Fitting a nanobody to a charged helical face of a RidA protein

The site on this target, a RidA family protein from Xanthomonadales, mixes acidic side chains and an arginine with aromatic and aliphatic ones, mostly on helices. A binder has to cover the nonpolar surface while compensating any charges it shields from water. All structures and binding effects here are computed, and none has been measured.

Target sequence: MSRHLFLVAALAAMSGCASTALQPERTCFHSMEQLEQDIGFCQAVRSGNTLHVSGVSAGGTMDSAVRSVYARLDEILEANGLSSANVVRETVFATDLDAFIENKSIRREFYGTSLPAASWVQVQRLYLPSYVVEVELTAEYAK

Starting nanobody, numbered sequentially along its chain: DVQLQASGGGSVQAGGSLRLSCVASQNVFSKRMVGWYRQVPGSQRERVALIMFGKPIYAGSVEGRFTISRDNAKNSIYLQMNNLKPEDSAVYYCRARSERIYWGQGTQVTVSS

Folding the sequences together gives this model.
């Protein structure tokens, strides 16, 4: 009486078992494609009828940084067929929130009469130490 | 519809000056964000000078050399370009943002060494 000992090599689970059903349609927009790919982000992602805009940052004085950020956000929105009128959510990150608040009229000029939901918060640090403000947006396409 | 007409480009030696003009068919320069962009073939269009909430901002490469101005009575904006450098050579576009975004057709600036 001898029982055979079978060594069963377990094959690794198939790498292709990802579900493809019901995933949202997604499109990545790059402004600086090589840099964004190296870091691992899109400047904006369209998911269905929504555009998610990655935070745009600037350094220097708060006045110049806020002007630069909103000018850049306007360019990104335009490149995606939108304007500030399509923005429904804004989040502001500032290393000096009082300085940002002193410059809020620049932001108001950007939005005009189409006001978003908004949060403004102070943070200790942004991606680069020289950055003083970062703004991210969510926008919606018209039906 | 709104038309933007840019002019004043040309060829100039390094250290020279040019003044660009942009005339709108309607009053679109009195609001929001108006200014100048430039593009070198094969590159993305870049911001040069912008008036936002009554204050100009400039690209770092042109600050102190270029001056943007506005004449609302003439529906016009201008770009005074002093101490021009070969790297300033590009097509310059005016842009106005009100409810919509309007672009001029561009004017060529060529700066020789």
């Amino acid at each position: 009486m001898s029982r055979h000992l079978f060594l069963v090599a377990a094959l690794a689970a198939m790498s292709g078992c990802a579900s493809t059903a019901l995933q949202p349609e997604r499109t990545c927009f790059h402004s600086m494609e090589q840099l964004e790919q190296d870091i691992g982000f899109c400047q904006a992602v369209r998911s269905g009828n929504t555009l998610h805009v990655s935070g745009v940052s600037a350094g220097g004085t708060m006045d110049s940084a806020v002007r630069s950020v909103y000018a850049r956000l306007d360019e990104i929105l335009e490149a995606n067929g939108l304007s500030s009128a399509n923005v429904v959510r804004e989040t502001v990150f500032a290393t000096d929130l009082d300085a940002f608040i002193e410059n809020k009229s620049i932001r108001r000029e950007f939005y005009g009469t189409s006001l978003p939901a908004a949060s403004w918060v102070q943070v200790q640090r942004l991606y680069l130490p020289s950055y003083v403000v970062e703004v991210e947006l969510t926008a919606e396409y018209a039906k | 519809d709104v038309q933007l007409q840019a002019s004043g480009g040309g060829s100039v030696q390094a250290g020279g000056s040019l003044r660009l003009s942009c005339v709108a068919s309607q009053n679109v320069f009195s609001k929001r964000m108006v200014g100048w962009y430039r593009q070198v073939p094969g590159s993305q269009r870049e911001r040069v000078a912008l008036i936002m909430f009554g204050k100009p901002i400039y690209a770092g490469s042109v600050e102190g050399r270029f001056t943007i101005s506005r004449d609302n009575a003439k529906n016009s904006i201008y770009l005074q370009m002093n101490n021009l450098k070969p790297e300033d050579s590009a097509v310059y576009y005016c842009r106005a943002r009100s409810e919509r975004i309007y672009w001029g057709q561009g004017t060529q600036v060529t700066v020789s060494s």

The first mutant combines M52->F and I57->Q in CDR2. M52 lies against target R67, Y70 and I106, and I57 against target R67. The pair is predicted to weaken binding. No reliable pose emerges to show why.

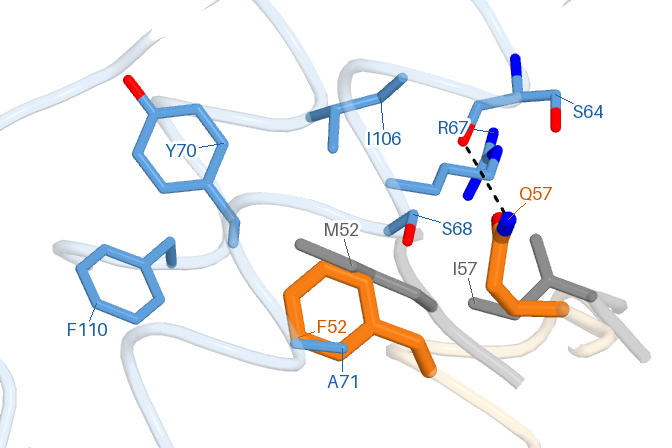
M52->F and I57->Q near target R67, Y70 and I106, with old side chains gray, new ones orange and target residues blue. Each close-up shows one of several predicted models, with close polar atoms joined by dashes; a bond that most other predictions lack is treated as absent in the text.

Next come R32->N, M33->I and P56->I. In CDR1, R32 touches target E109 and M33 target D74, while P56 has no steady partner. The set is predicted to be damaging, and the binder's placement is too uncertain to assign blame.

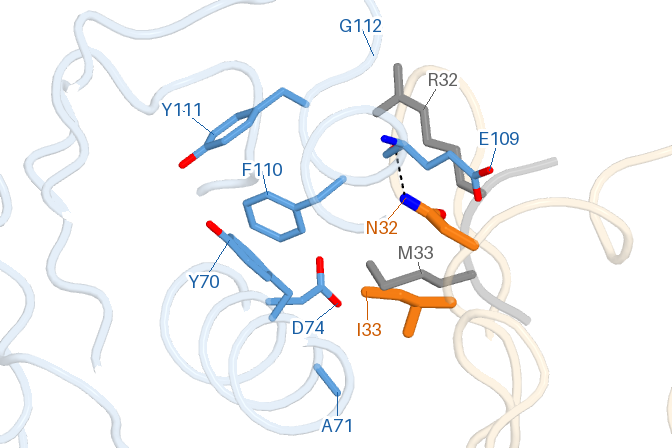
R32->N and M33->I near target D74 and E109.

I57->V shortens a neighbor of target R67, while R97->A in CDR3 removes a salt bridge to target D74 and a hydrogen bond to target S84. Binding is predicted to diminish. Lost contacts are a plausible cause, though no dependable structure supports this.

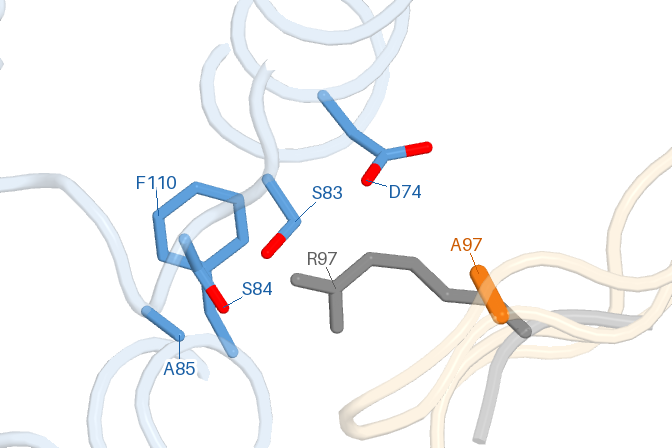
R97->A near target D74 and S84.

Still on the starting design, F53->L alters a contact with target S105 and E109, and R97->K keeps a positive charge beside target D74. This is predicted to be advantageous, and both changes carry forward. L53 adds contact with target I106 and a backbone hydrogen bond to target E109. K97 trades the salt bridge for a hydrogen bond to the backbone of target F110. Either change could be responsible.

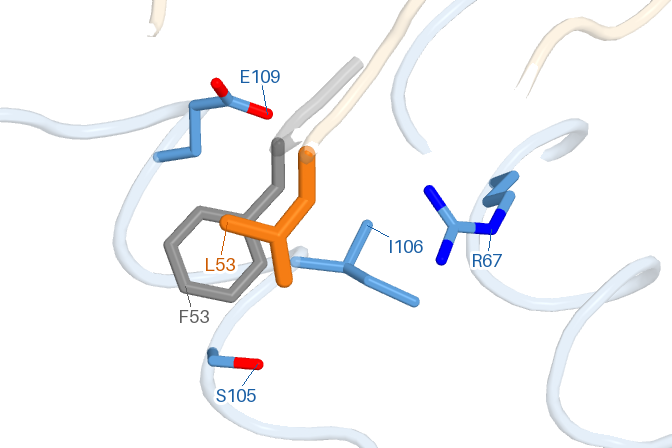
F53->L near target S105, I106 and E109.

K31->L, M52->W and L53->Y follow. K31 grazes target E109, M52 meets target R67, and L53 rests on target S105, I106 and E109. The mutant is predicted to weaken binding greatly. It has no credible pose, perhaps because two large adjacent rings crowd the site.

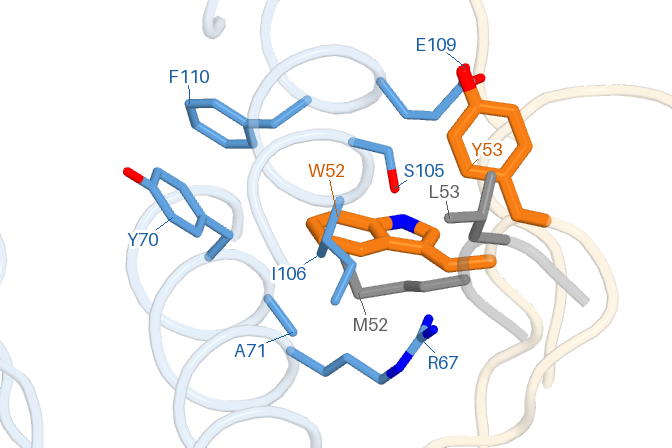
M52->W and L53->Y near target R67, I106 and E109.

Another mutant carries R32->K and L53->K, both beside target E109, and R95->V, which removes salt bridges to target D74 and E78. It is predicted to be severely damaging. The pose is unresolved, but leaving those acids without R95 is a likely cost.

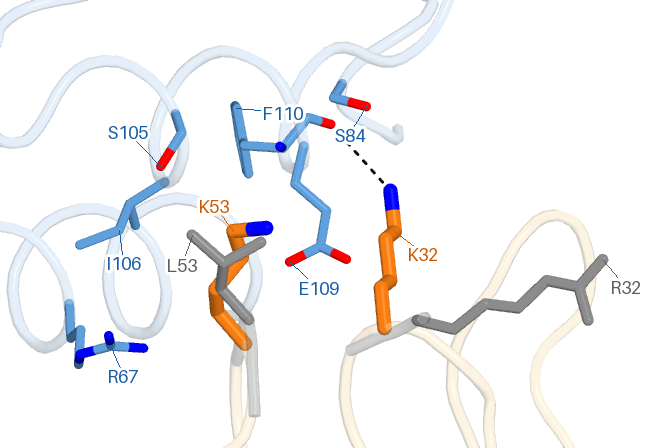
L53->K and R32->K near target I106 and E109.

M52->F and I57->Q return, now alongside L53 and K97, replacing two residues that touch target R67. Relative to the best design so far, binding is predicted to diminish sharply. Again there is no trustworthy structure to interpret.

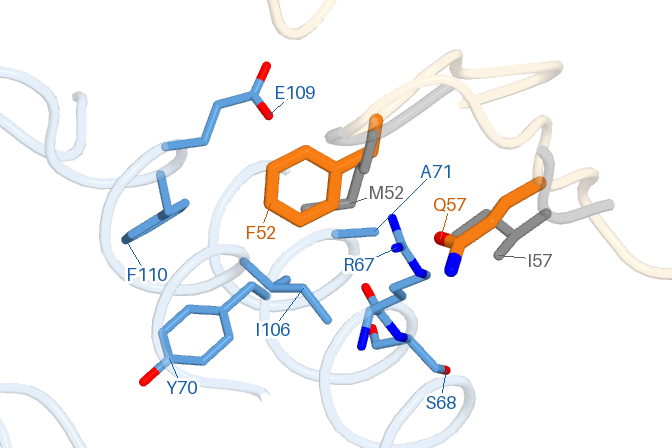
M52->F and I57->Q near target R67, Y70 and F110.

The next mutant joins M52->F and I57->Q with L53->A, trimming the side chain on target S105, I106 and E109. It is predicted to strengthen binding greatly, and all three changes are kept. F52 spreads across target R67, Y70, A71, I106, E109 and F110. A53 makes backbone hydrogen bonds to target R67 and E109, while Q57 only skims the surface. Alanine is the sole difference from the previous mutant, which suggests that a small neighbor lets the phenyl ring settle into the nonpolar patch.

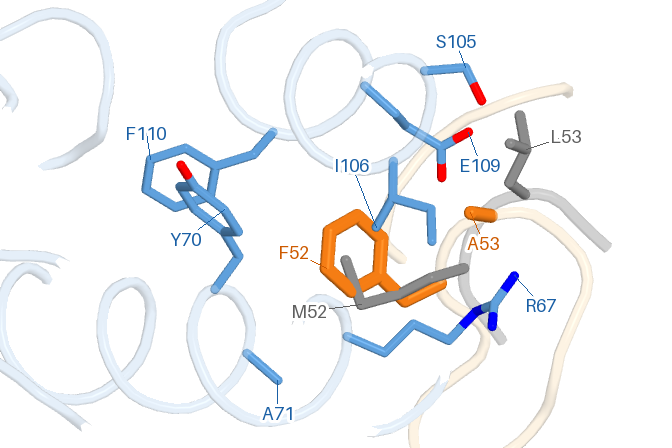
M52->F and L53->A near target Y70, I106 and F110.

A53->F enlarges the residue against target I106, and E99->D shortens a CDR3 residue that hydrogen-bonds to target T113. Together they are predicted to be highly damaging. No clear pose results, consistent with crowding beside binder F52, although D99 may contribute.

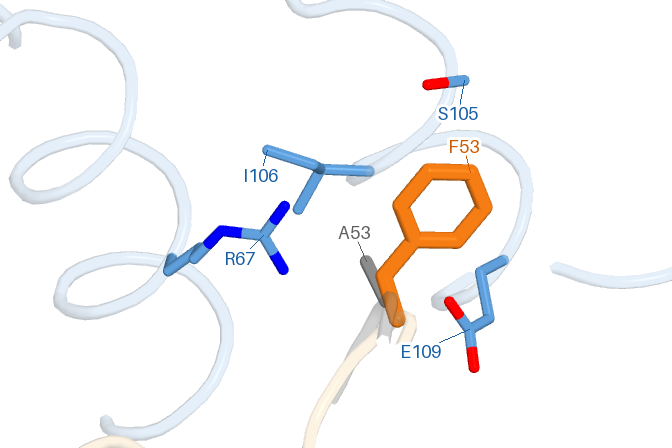
A53->F near target R67, I106 and E109.

L50->F alone alters a CDR2 residue that brushes target A71. It is predicted to weaken binding. F50 makes fuller contact with that alanine, but binder M33 loses target F110, so the ring may gain its contact by disturbing the fit nearby.

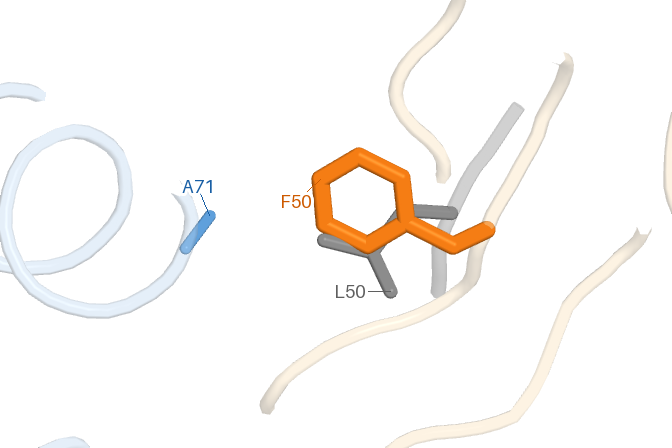
L50->F beside target A71.

A53->D, Q57->T and E99->M replace residues that respectively touch target I106, skim target R67 and hydrogen-bond to target T113. The combination is predicted to diminish binding. D53 gains a hydrogen bond to target S105 but sits close to target E109, and M99 loses target T113. Repulsion between the acids and the lost bond may both count.

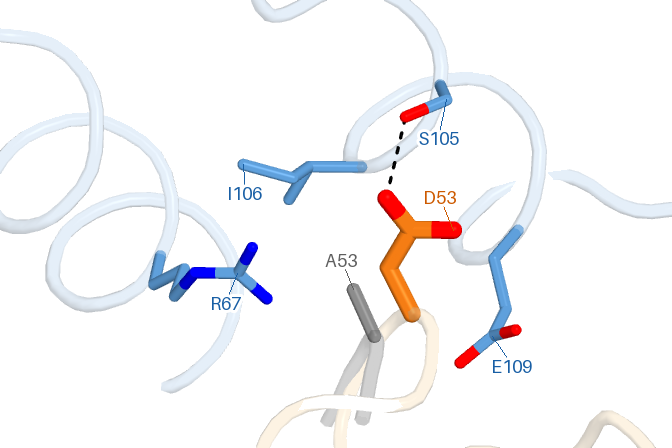
A53->D near target S105 and E109.

K31->N alters a glancing contact with target E109, and E99->H replaces the partner of target T113. These changes are predicted to be tolerated, with binding about the same, and are not kept. N31 stays peripheral and H99 has no steady contact, suggesting that the bond to target T113 is dispensable.

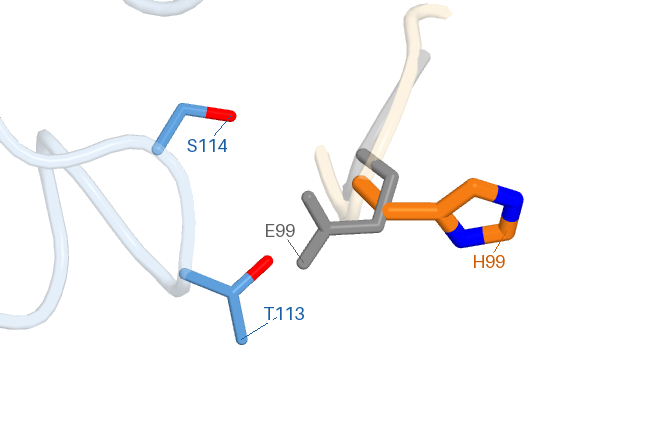
E99->H near target T113 and S114.

R32->F and L50->Y put rings at positions that lightly touch target E109 and A71, respectively. Binding is predicted to weaken greatly. The complex cannot be modelled reliably, though the result echoes the earlier ring at binder position 50.

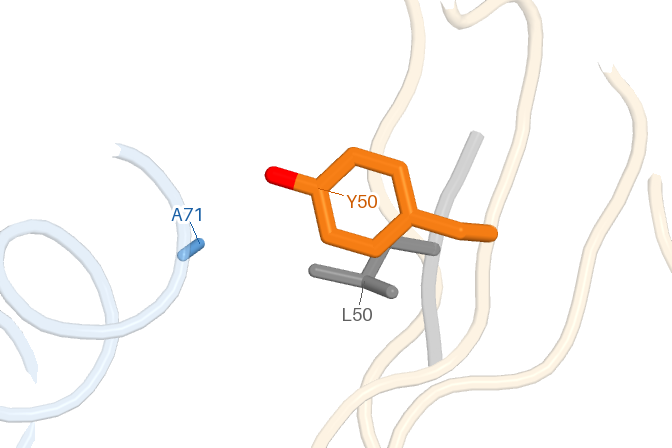
L50->Y beside target A71.

K97->I removes hydrogen bonds to target S84 and the backbone of target F110. This single change is predicted to boost binding and joins the best design so far. I97 hardly touches target D74, but binder R32 now hydrogen-bonds to target S84 and the backbone of target E109. Removing the lysine may free this polar spot for the arginine. Alanine here accompanied a predicted loss earlier, so the benefit may depend on side chain or background.

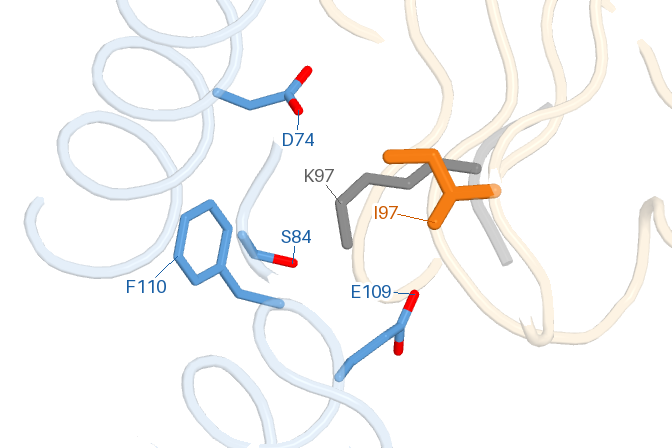
K97->I near target D74, S84 and F110.

L50->K puts a charge where leucine rests on target A71, and K55->R retains one against target R67. The pair is predicted to be strongly damaging. K50 forms a salt bridge with target D74, R55 still faces a like charge, and the binder shifts, losing the hydrogen bonds of its R32. The new bridge apparently cannot repay that displacement.

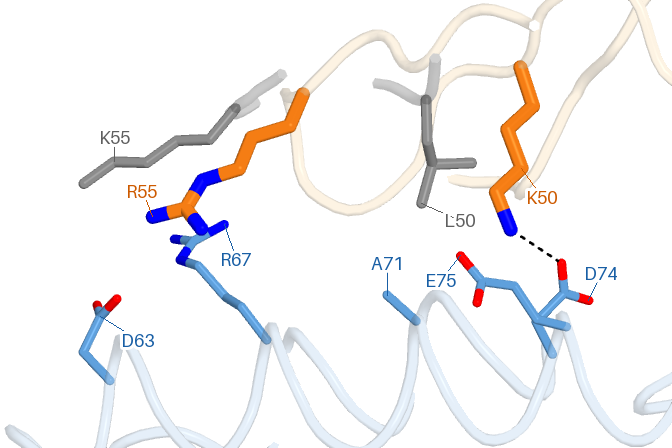
K55->R and L50->K near target R67, A71 and D74.

F52->L and A53->W shrink the side chain covering target Y70 and F110 and enlarge its neighbor on target I106. The mutant is predicted to diminish binding steeply. No convincing pose forms, and a ring at binder position 53 seems unable to substitute for one at 52.

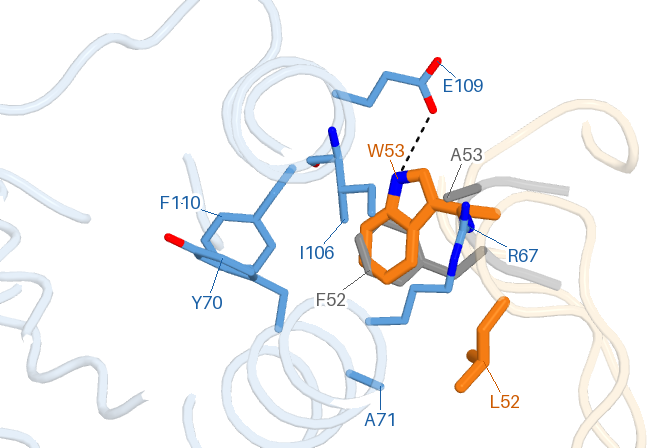
F52->L and A53->W near target Y70, I106 and F110.

L50->W adds bulk against target A71, while F52->H makes the ring on the nonpolar patch smaller and more polar. This is predicted to weaken binding greatly. W50 keeps the alanine contact. H52 hydrogen-bonds to the backbone of target I106 but gives up target Y70, A71 and F110, probably a poor exchange.

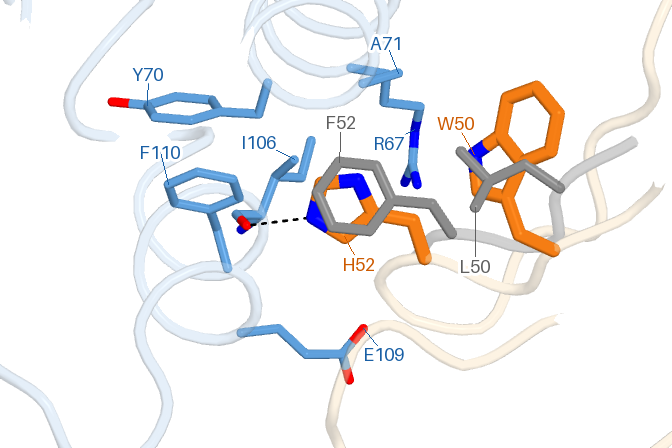
F52->H and L50->W near target Y70, A71 and F110.

L50->R replaces the leucine on target A71, and I101->V trims a CDR3 contact with target S83. The changes are predicted to strengthen binding, and both are kept. R50 preserves the alanine contact and adds a salt bridge to target E75, while V101 barely reaches target S83. Arginine may suit this spot by supplying both packing and charge pairing, where lysine supplied only the latter, but its effect is not isolated.

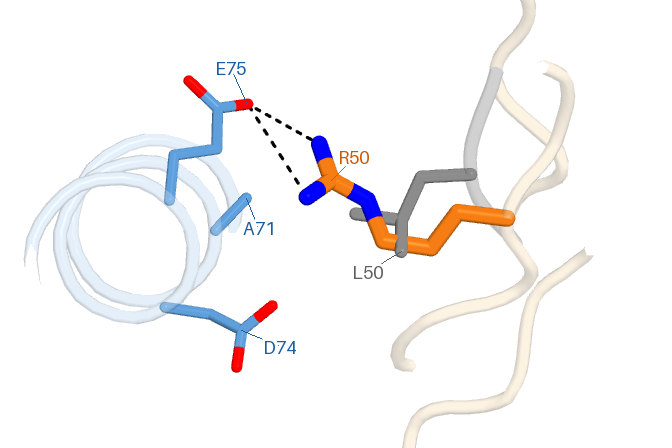
L50->R near target A71, D74 and E75.

This mutant is the overall best, with a confidently modelled interface and far stronger predicted binding than the start. Its net changes are L50->R, M52->F, F53->A, I57->Q, R97->I and I101->V.

Final sequence: DVQLQASGGGSVQAGGSLRLSCVASQNVFSKRMVGWYRQVPGSQRERVARIFAGKPQYAGSVEGRFTISRDNAKNSIYLQMNNLKPEDSAVYYCRAISERVYWGQGTQVTVSS

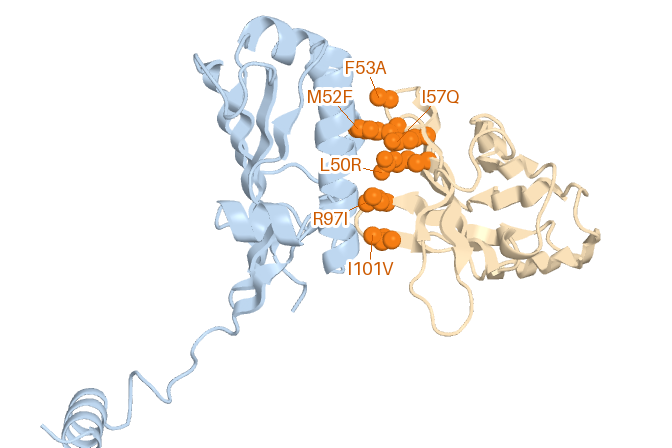
The final complex, with the target pale blue, the binder pale orange and side chains that differ from the start as orange spheres.

The predictions favor a binder with phenylalanine at 52, covering the patch around target Y70, I106 and F110, and a small, uncharged neighbor such as alanine at 53. Around this core they favor arginines facing acids: binder R47 with target E75 and E78, binder R50 with target E75, and binder R95 with target D74. Binder Y37 adds a hydrogen bond to target E78, and binder R32 reaches the backbone of target E109 and F110, apparently helped by isoleucine in place of lysine at binder position 97.

They disfavor rings at binder position 50, bulky or charged residues at 53, and leucine or histidine in place of F52, although most of that evidence comes from combined changes. Positions 52 and 53 are best chosen together, since phenylalanine at 52 accompanies a predicted gain only once its neighbor is small.